The surface of the target that the binder covers is mostly greasy. Alanines and a methionine line a helix, phenylalanines and an isoleucine form a second oily patch, and a loop rich in threonine, serine and proline runs along one edge. A few polar groups, notably an asparagine and a glutamate, interrupt the grease. The target is an ABM domain-containing protein from Nocardioidaceae, and the sequence shown may be only one domain of it. The binder is a nanobody, a single antibody domain that makes contact mainly through three loops, CDR1, CDR2 and CDR3.

Target sequence: MRVSGDPRAVEAFDAATLQGVADRGKAAGAIRHRFFTNGGEVLVIDEWPDRESFQAFFESETDIANVMAAAGATSPPTIEFWDRMDVSESINWD

Starting nanobody: QVQLQESGGGLVQAGGSLRLSCAASGSTSSIKVTGWYRQAPGKLRELVAAISNNGITHYADSVKGRFTISRDNAKNTVYLQMNSLKAEDTAVYYCNAITWRGIEFEDYWGQGTQVTVSS

The two are predicted to dock like this:
Amino acid sequence: MRVSGDPRAVEAFDAATLQGVADRGKAAGAIRHRFFTNGGEVLVIDEWPDRESFQAFFESETDIANVMAAAGATSPPTIEFWDRMDVSESINWD
Amino acid sequence: QVQLQESGGGLVQAGGSLRLSCAASGSTSSIKVTGWYRQAPGKLRELVAAISNNGITHYADSVKGRFTISRDNAKNTVYLQMNSLKAEDTAVYYCNAITWRGIEFEDYWGQGTQVTVSS
């Protein structure tokens, strides 16, 4: 998910609220959840078992709008779905 | 579908005040973030203020302390109270609403309302 906004405002947002969103996501089936930036956008990379589980979680979650407003989001989010490849090489980042 | 109608613009003396209104109609329950933008002649459109459906706000640095964004859920209306107006606040002001259901995102724009600040 890409959102145009201030990544510093996301980093400064209420940590308990952000952790609550992440915890509810994990309970709903999220496998991985990480934030990235290029300085002018926030990129969230998740892994979910299926599209439907993500969609149901995203629709039910009320705090995402609060984070977007706080960041000064200037456009709707962009969401892309990618299938996980089974590539035989890896680096563990645990 | 969502439609947005701005009102409250006009001519005002520097140091004066205006209150802009953005009335939403249609599928208003899908609105998650509402924002006020402005565009002066020869400039890019810029974000002025935003408010979430739960009342979390953001302000551009140039308007902090002078402008207040607020919402009235019963009227499906978002307001921009503009105080201590300056000549550089002269612009067309646009309302924007970001909507989603599930992962279907859209945004909607009003037609704009002119604010002119005279010295």

Residues are numbered sequentially along each chain as shown, not by an antibody scheme. The structures were modelled, and whether each change helped or hurt binding was likewise computed; no experiment has confirmed any of it.

In the starting model, the binder's Val33 (CDR1) sat against the target's Ala65 and Ala69. In CDR2, Ser52 and Asn54 hydrogen-bonded to target Asn66, and His58 reached the backbone of Ala70. CDR3 did much of the greasy work: Ile98 lay on Met68, Ser75 and Pro76, Trp100 on Phe58, Ala65 and Met68, and Ile103 and Phe105 covered the patch around Phe58 and Ile79. This was the first baseline.

## p.Val33Ile

Binding by the p.Val33Ile variant was predicted to resemble that of the baseline. Val33, in CDR1, touched the target's Ala65 and Ala69. Isoleucine, one carbon larger, touched Met68 and Ala69 instead. One oily contact was exchanged for another, which may be why little changed. The substitution was not carried forward, and the baseline kept Val33.

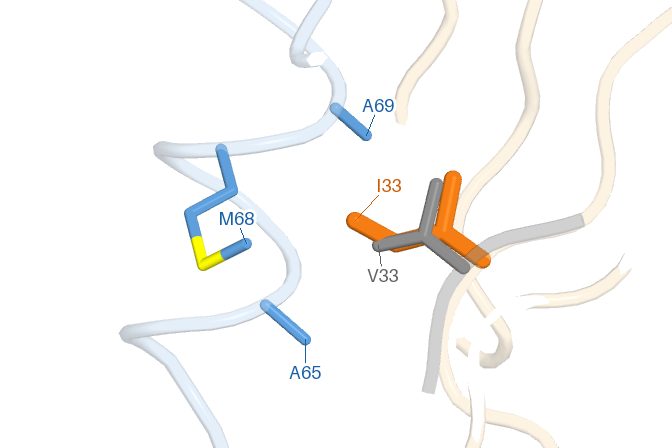
The p.Val33Ile substitution, with the old side chain in gray, the new one in orange and target residues Ala65, Met68 and Ala69 in blue. Dashes in these pictures mark polar contacts in a single prediction; a bond that most other predictions lack is treated as absent in the text.

## p.Asp107Glu

With p.Asp107Glu, binding was predicted to improve over the baseline. Residue 107, late in CDR3, lay against the target's Pro76 both before and after. Glutamate keeps the negative charge of aspartate on a longer side chain. The new contact appeared elsewhere: the side chain of the binder's Asn96 now hydrogen-bonded to the backbone of Thr74. That extra bond may account for the gain, though the model does not show how residue 107 brought it about. Glu107 joined the baseline.

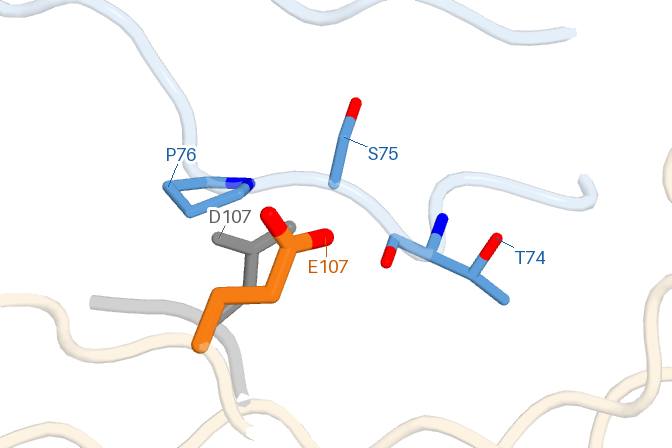
The p.Asp107Glu substitution beside target residues Thr74, Ser75 and Pro76.

## p.His58Met + p.Ile98Tyr + p.Phe105Tyr

The p.His58Met + p.Ile98Tyr + p.Phe105Tyr variant was predicted to bind far less strongly than the baseline. In CDR2, His58 had hydrogen-bonded to the backbone of Ala70 and rested on Ala70, Ala71 and Gly72. In CDR3, Ile98 covered Thr74, Ser75 and Pro76, while Phe105 covered Phe58, Pro76, Pro77 and Ile79. None of the three replacements could be placed reliably in the model. Two of them put a polar hydroxyl where there had been only hydrocarbon, which may have hurt, but the trial cannot say which substitution did the damage. All three were dropped.

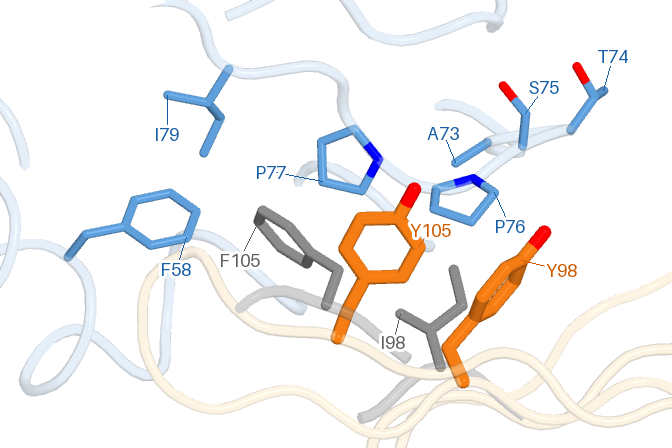
The p.Ile98Tyr and p.Phe105Tyr substitutions near target residues Phe58, Ala73, Thr74, Ser75, Pro76, Pro77 and Ile79.

## p.Gly35Phe

Binding by the p.Gly35Phe variant was predicted to trail that of the baseline by a wide margin. Gly35, in CDR1, made only marginal contact with the target's Thr74. Phenylalanine gained a contact with Ala73, but the surroundings paid for it: the binder's Tyr37 lost its hydrogen bond to Thr74 and its packing there, and Asn96 lost its hydrogen bond to the Thr74 backbone. A bulky ring in place of a bare glycine probably disturbed these neighbors. Gly35 stayed.

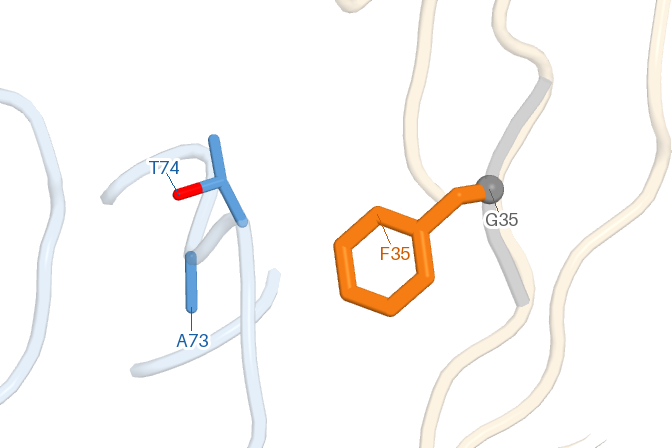
The p.Gly35Phe substitution near target residues Ala73 and Thr74.

## p.Ile103Trp

With p.Ile103Trp, binding was predicted to deteriorate versus the baseline. Ile103, in CDR3, sat among the target's Phe54, Gln55, Phe58, Ile79 and Phe81. Tryptophan kept most of that set and added Arg51, but lost Phe58. The larger ring system may simply have fitted this oily patch less well than the compact isoleucine. The baseline kept Ile103.

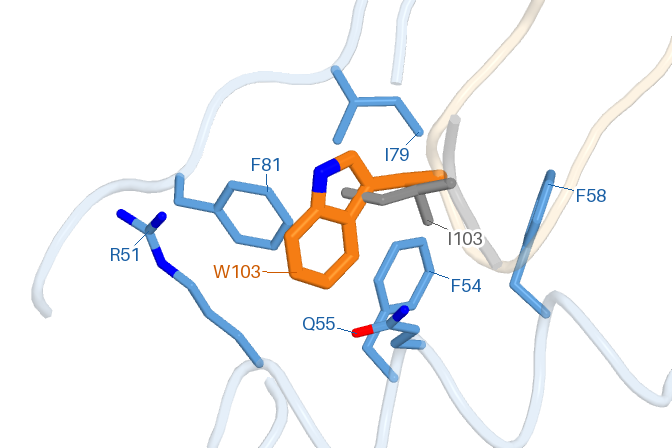
The p.Ile103Trp substitution among target residues Arg51, Phe54, Gln55, Phe58, Ile79 and Phe81.

## p.Val33Tyr + p.Ser52Glu + p.Ile98Tyr

The p.Val33Tyr + p.Ser52Glu + p.Ile98Tyr variant was predicted to bind far less strongly than the baseline. Val33 had touched Ala65 and Ala69, Ser52 in CDR2 had hydrogen-bonded to Asn66 and rested on it, and Ile98 had covered Thr74, Ser75 and Pro76. After the change, the model gave no trustworthy position for any of the three. Each new side chain was larger than the old one, so crowding is a plausible cause, but the blame cannot be divided among them. The baseline was unchanged.

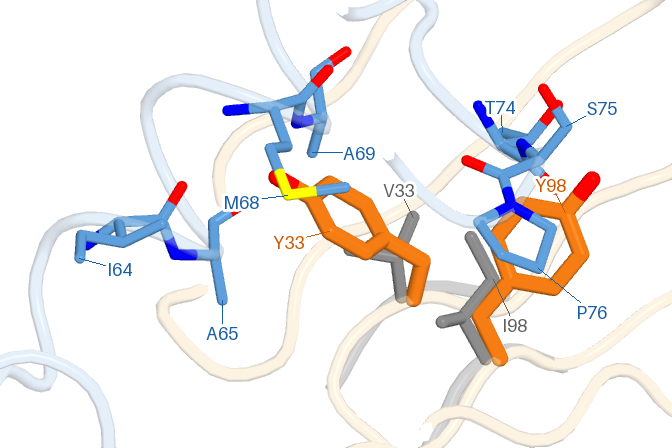
The p.Val33Tyr and p.Ile98Tyr substitutions, with the variant laid onto the earlier design's pose, near target residues Ile64, Ala65, Met68, Ala69, Thr74, Ser75 and Pro76.

## p.Ser52Ala

Binding by the p.Ser52Ala variant was predicted to fall far short of the baseline's. Ser52 had a hydrogen bond to the target's Asn66 and lay against it. Alanine, which lacks the hydroxyl, made only glancing contact with Ala65, Asn66 and Ala69. Losing that bond to a polar target residue is the likely reason, and for so small a change the predicted cost was large. Ser52 stayed.

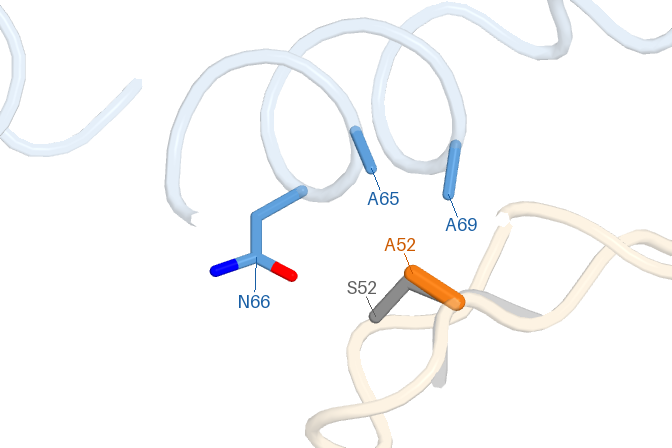
The p.Ser52Ala substitution beside target residues Ala65, Asn66 and Ala69.

## p.Ile98Leu

With p.Ile98Leu, binding was predicted to improve over the baseline. Leucine has the same number of carbons as isoleucine in a different branching pattern, and in CDR3 it covered the same target residues: Thr74, Ser75 and Pro76. The differences lay around it. Asn96 gained a hydrogen bond to Thr74, Glu107 gained one to Ser75, and Val33 now touched Thr74, while Tyr37 and Leu47 lost their packing on that threonine. The added hydrogen bonds may explain the improvement. Leu98 joined Glu107 in the baseline.

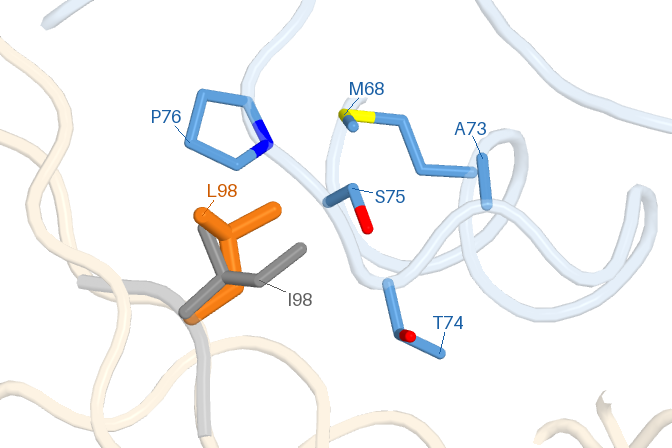
The p.Ile98Leu substitution near target residues Met68, Ala73, Thr74, Ser75 and Pro76.

## p.Asn96Tyr

The p.Asn96Tyr variant was predicted to bind less strongly than the baseline. Asn96, in CDR3, had hydrogen-bonded to both the backbone and the side chain of the target's Thr74. Tyrosine kept the backbone bond and packed on Thr74, but the side-chain bond was gone. Nearby, Val33 lost Ala65 and Thr74, and Leu98 lost Thr74; new contacts from Leu47 to Thr74 and from His58 to the Gly72 backbone did not make up for this. The bulkier ring probably displaced its neighbors. Asn96 was kept.

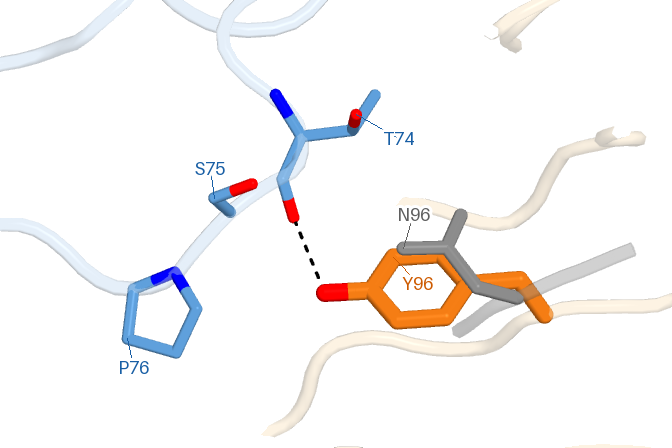
The p.Asn96Tyr substitution beside target residues Thr74, Ser75 and Pro76.

## p.Arg101Gln

Binding by the p.Arg101Gln variant was predicted to match the baseline's closely. Arg101, in CDR3, only grazed the target's Glu59, and so did glutamine. Arginine and glutamate carry opposite charges, but the model showed no salt bridge between them, so there was probably little to lose. The substitution was not carried forward.

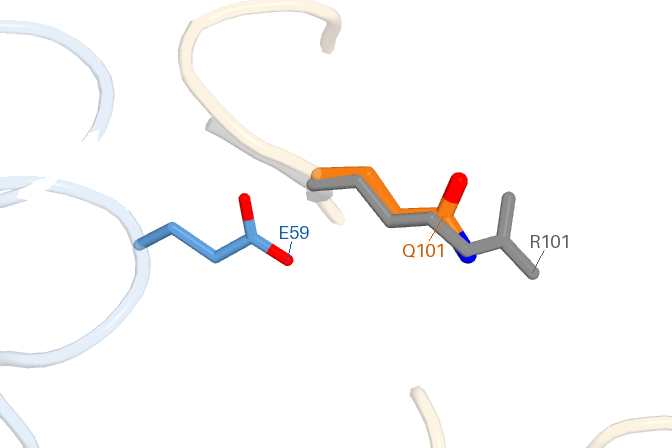
The p.Arg101Gln substitution near target residue Glu59.

## p.Ser52Glu

With p.Ser52Glu, binding was predicted to deteriorate sharply versus the baseline. This substitution had appeared earlier in a triple variant; here it stood alone. Ser52's hydrogen bond to Asn66 and its packing there were replaced by a glutamate that the model could not settle. Glutamate can form hydrogen bonds too, so its greater size and negative charge are the likelier problem. Ser52 stayed again.

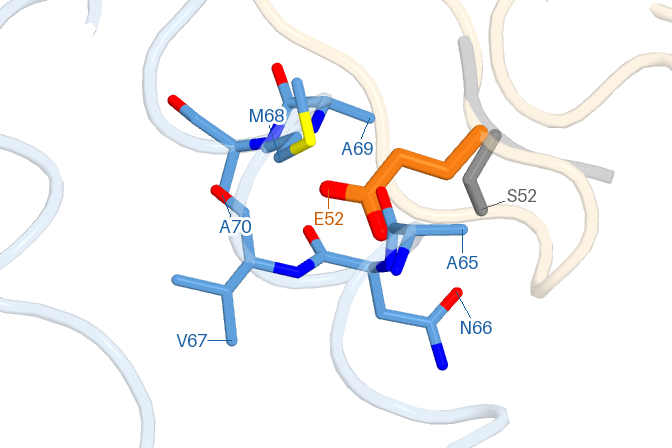
The p.Ser52Glu substitution, with the variant laid onto the earlier design's pose, near target residues Ala65, Asn66, Val67, Met68, Ala69 and Ala70.

## p.Gly35Thr

The p.Gly35Thr variant was predicted to bind less strongly than the baseline. Threonine made no lasting contact with the target, where Gly35 had just brushed Thr74. Around it, Tyr37 lost its hydrogen bond to Thr74, Asn96 lost its bond to the Thr74 backbone, and Val33 no longer touched that residue, while Leu47 did. As with phenylalanine, any added bulk here seems to have unsettled the neighbors. Gly35 remained.

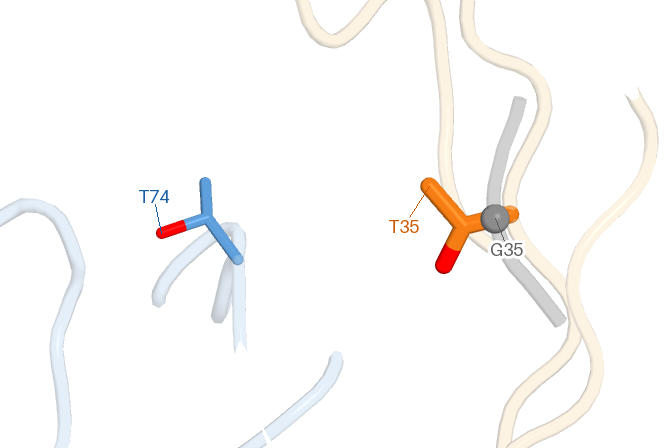
The p.Gly35Thr substitution near target residue Thr74.

## p.Leu98Met

Binding by the p.Leu98Met variant was predicted to trail that of the baseline. Methionine covered the same three target residues as Leu98: Thr74, Ser75 and Pro76. Its own contacts therefore do not explain the result. Elsewhere, Tyr37 lost its hydrogen bond to Thr74, Val33 its packing there and His58 its contact with Ala71, while Asn54 gained a hydrogen bond to the backbone of Thr62. Methionine's more flexible chain may have held the surroundings less firmly. Leu98 stayed.

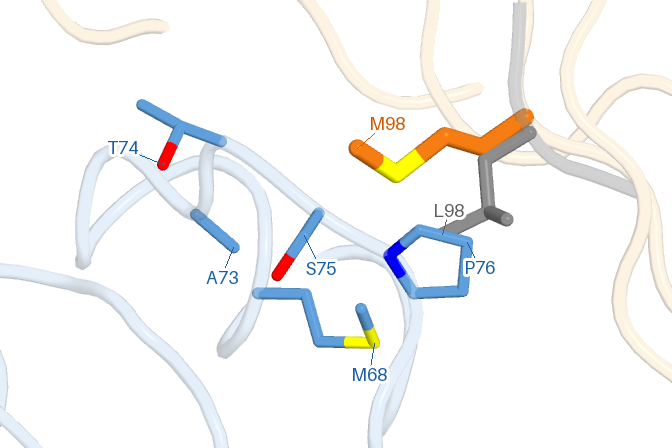
The p.Leu98Met substitution near target residues Met68, Ala73, Thr74, Ser75 and Pro76.

## p.His58Thr + p.Leu98Tyr + p.Phe105Leu

With p.His58Thr + p.Leu98Tyr + p.Phe105Leu, binding was predicted to deteriorate greatly versus the baseline. The substitutions replaced His58, with its bond to the Ala70 backbone, Leu98 on the Thr74 to Pro76 loop, and Phe105 on Phe58, Pro76, Pro77 and Ile79. No new side chain had a dependable position. Phe105Leu gave up an aromatic ring in an oily, partly aromatic patch, which may have contributed, but the three effects cannot be separated. None was kept.

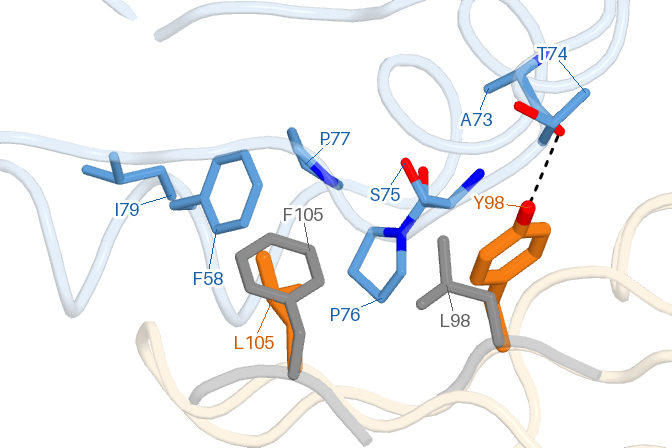
The p.Leu98Tyr and p.Phe105Leu substitutions near target residues Phe58, Ala73, Thr74, Ser75, Pro76, Pro77 and Ile79.

## p.Asn54Leu + p.Leu98Tyr + p.Gly102Leu

The p.Asn54Leu + p.Leu98Tyr + p.Gly102Leu variant was predicted to bind far less strongly than the baseline. Asn54, in CDR2, had hydrogen-bonded to Asn66, Leu98 had covered the Thr74 loop, and the backbone of Gly102, in CDR3, had hydrogen-bonded to Glu59. The model was unsure of all three replacements. Leucine cannot replace asparagine's side-chain hydrogen bond, a likely part of the loss, though not one this trial isolates. The baseline held.

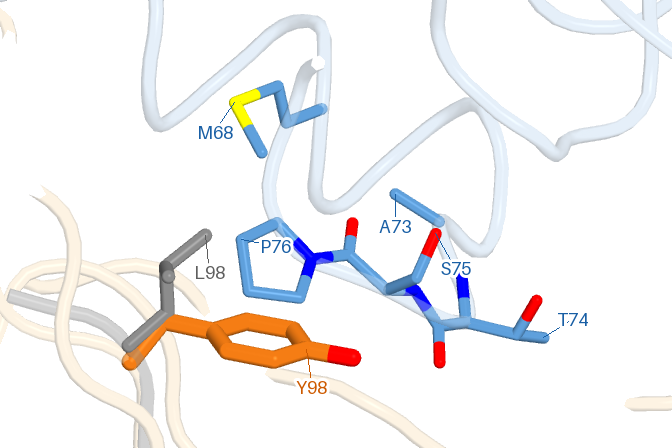
The p.Leu98Tyr substitution near target residues Met68, Ala73, Thr74, Ser75 and Pro76.

## p.Leu98Gly

Binding by the p.Leu98Gly variant was predicted to fall far below that of the baseline. With no side chain, residue 98 retained only a faint touch on Thr74 and lost Ser75 and Pro76. Other contacts went too: Val33 with Ala65, Asn96 with the Thr74 backbone, and Trp100 with Ile64. Removing an oily side chain from the middle of a contact surface probably explains most of this. Leu98 stayed.

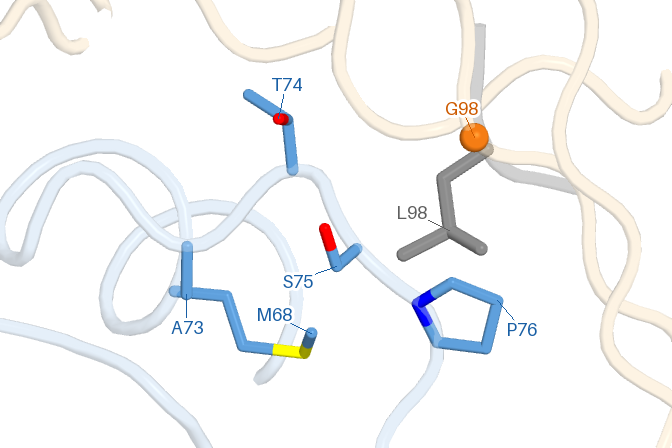
The p.Leu98Gly substitution near target residues Met68, Ala73, Thr74, Ser75 and Pro76.

## p.Val33Ile + p.His58Gly + p.Ile103Leu

With p.Val33Ile + p.His58Gly + p.Ile103Leu, binding was predicted to improve over the baseline. Ile33 kept Ala65, Ala69 and Thr74 and added Met68. Gly58 gave up the histidine's contacts with Ala70, Ala71 and Gly72, but formed a backbone-to-backbone hydrogen bond with Ala69. Leu103 kept Phe54, Gln55, Phe58 and Phe81 and lost Ile79. Nearby, Ala50 gained Ala69, while Ile56 lost Ala70 and Trp100 lost Ile64. The fuller oily contact at position 33 may have helped, but that substitution alone had made little difference against an earlier baseline, so the gain belongs to the set. All three were carried forward.

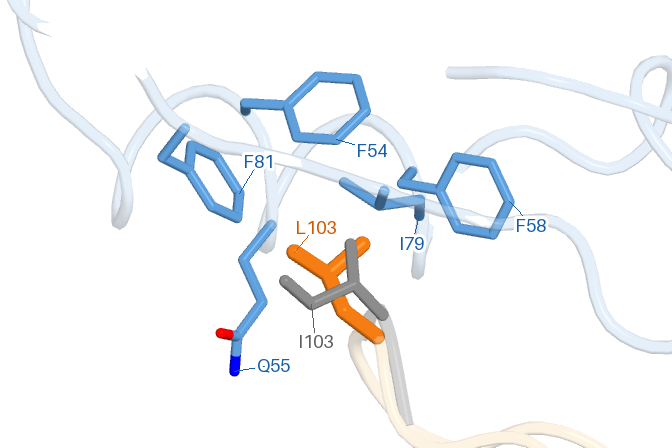
The p.Ile103Leu substitution among target residues Phe54, Gln55, Phe58, Ile79 and Phe81.

## The best design

This last variant was the best overall, and it was predicted to bind far more strongly than the starting nanobody. It carries p.Val33Ile, p.His58Gly, p.Ile98Leu, p.Ile103Leu and p.Asp107Glu.

Final nanobody: QVQLQESGGGLVQAGGSLRLSCAASGSTSSIKITGWYRQAPGKLRELVAAISNNGITGYADSVKGRFTISRDNAKNTVYLQMNSLKAEDTAVYYCNALTWRGLEFEEYWGQGTQVTVSS

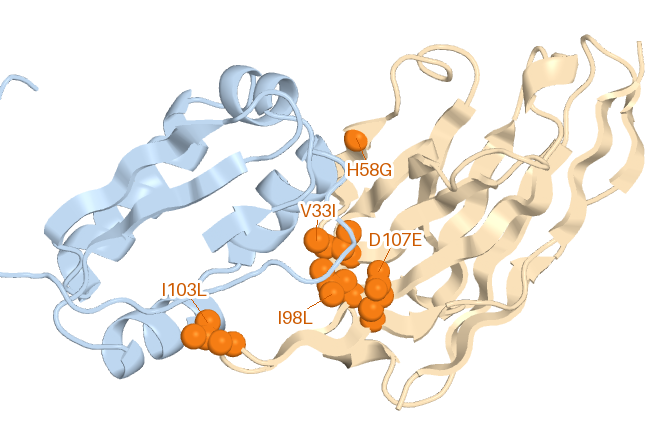
The whole final complex, with the target in pale blue, the binder in pale orange and the side chains that differ from the start as orange spheres.

## What this target wants from a binder

The predictions favor a binder that is greasy where the target is greasy and precise where it is polar. On the Thr74 to Pro76 loop, position 98 wants a mid-sized branched hydrocarbon: leucine was favored over isoleucine, methionine did worse and glycine much worse. Tyrosine there appeared only in combinations that fared badly, so it is suspect rather than condemned. At position 103, isoleucine and leucine both served, while tryptophan was disfavored. Position 33 accepted valine or isoleucine. Phe105 and Trp100 supply aromatic cover around Phe58; Phe105 was changed only in combinations that fared badly, and Trp100 was never tested.

The polar positions looked less forgiving. Ser52 appears to need its small hydroxyl facing Asn66, since both alanine and glutamate were predicted to cost a great deal. Asn96 was favored over tyrosine for holding Thr74, and Asn54 offers a second link to Asn66, although its replacement was tried only alongside others. Glutamate at 107 was preferred to aspartate.

Finally, the predictions advise against bulk at position 35, where glycine beat both threonine and phenylalanine. Glycine at 58 was acceptable within the best combination, but its own effect remains unknown. Position 101 seems free to vary, at least between arginine and glutamine.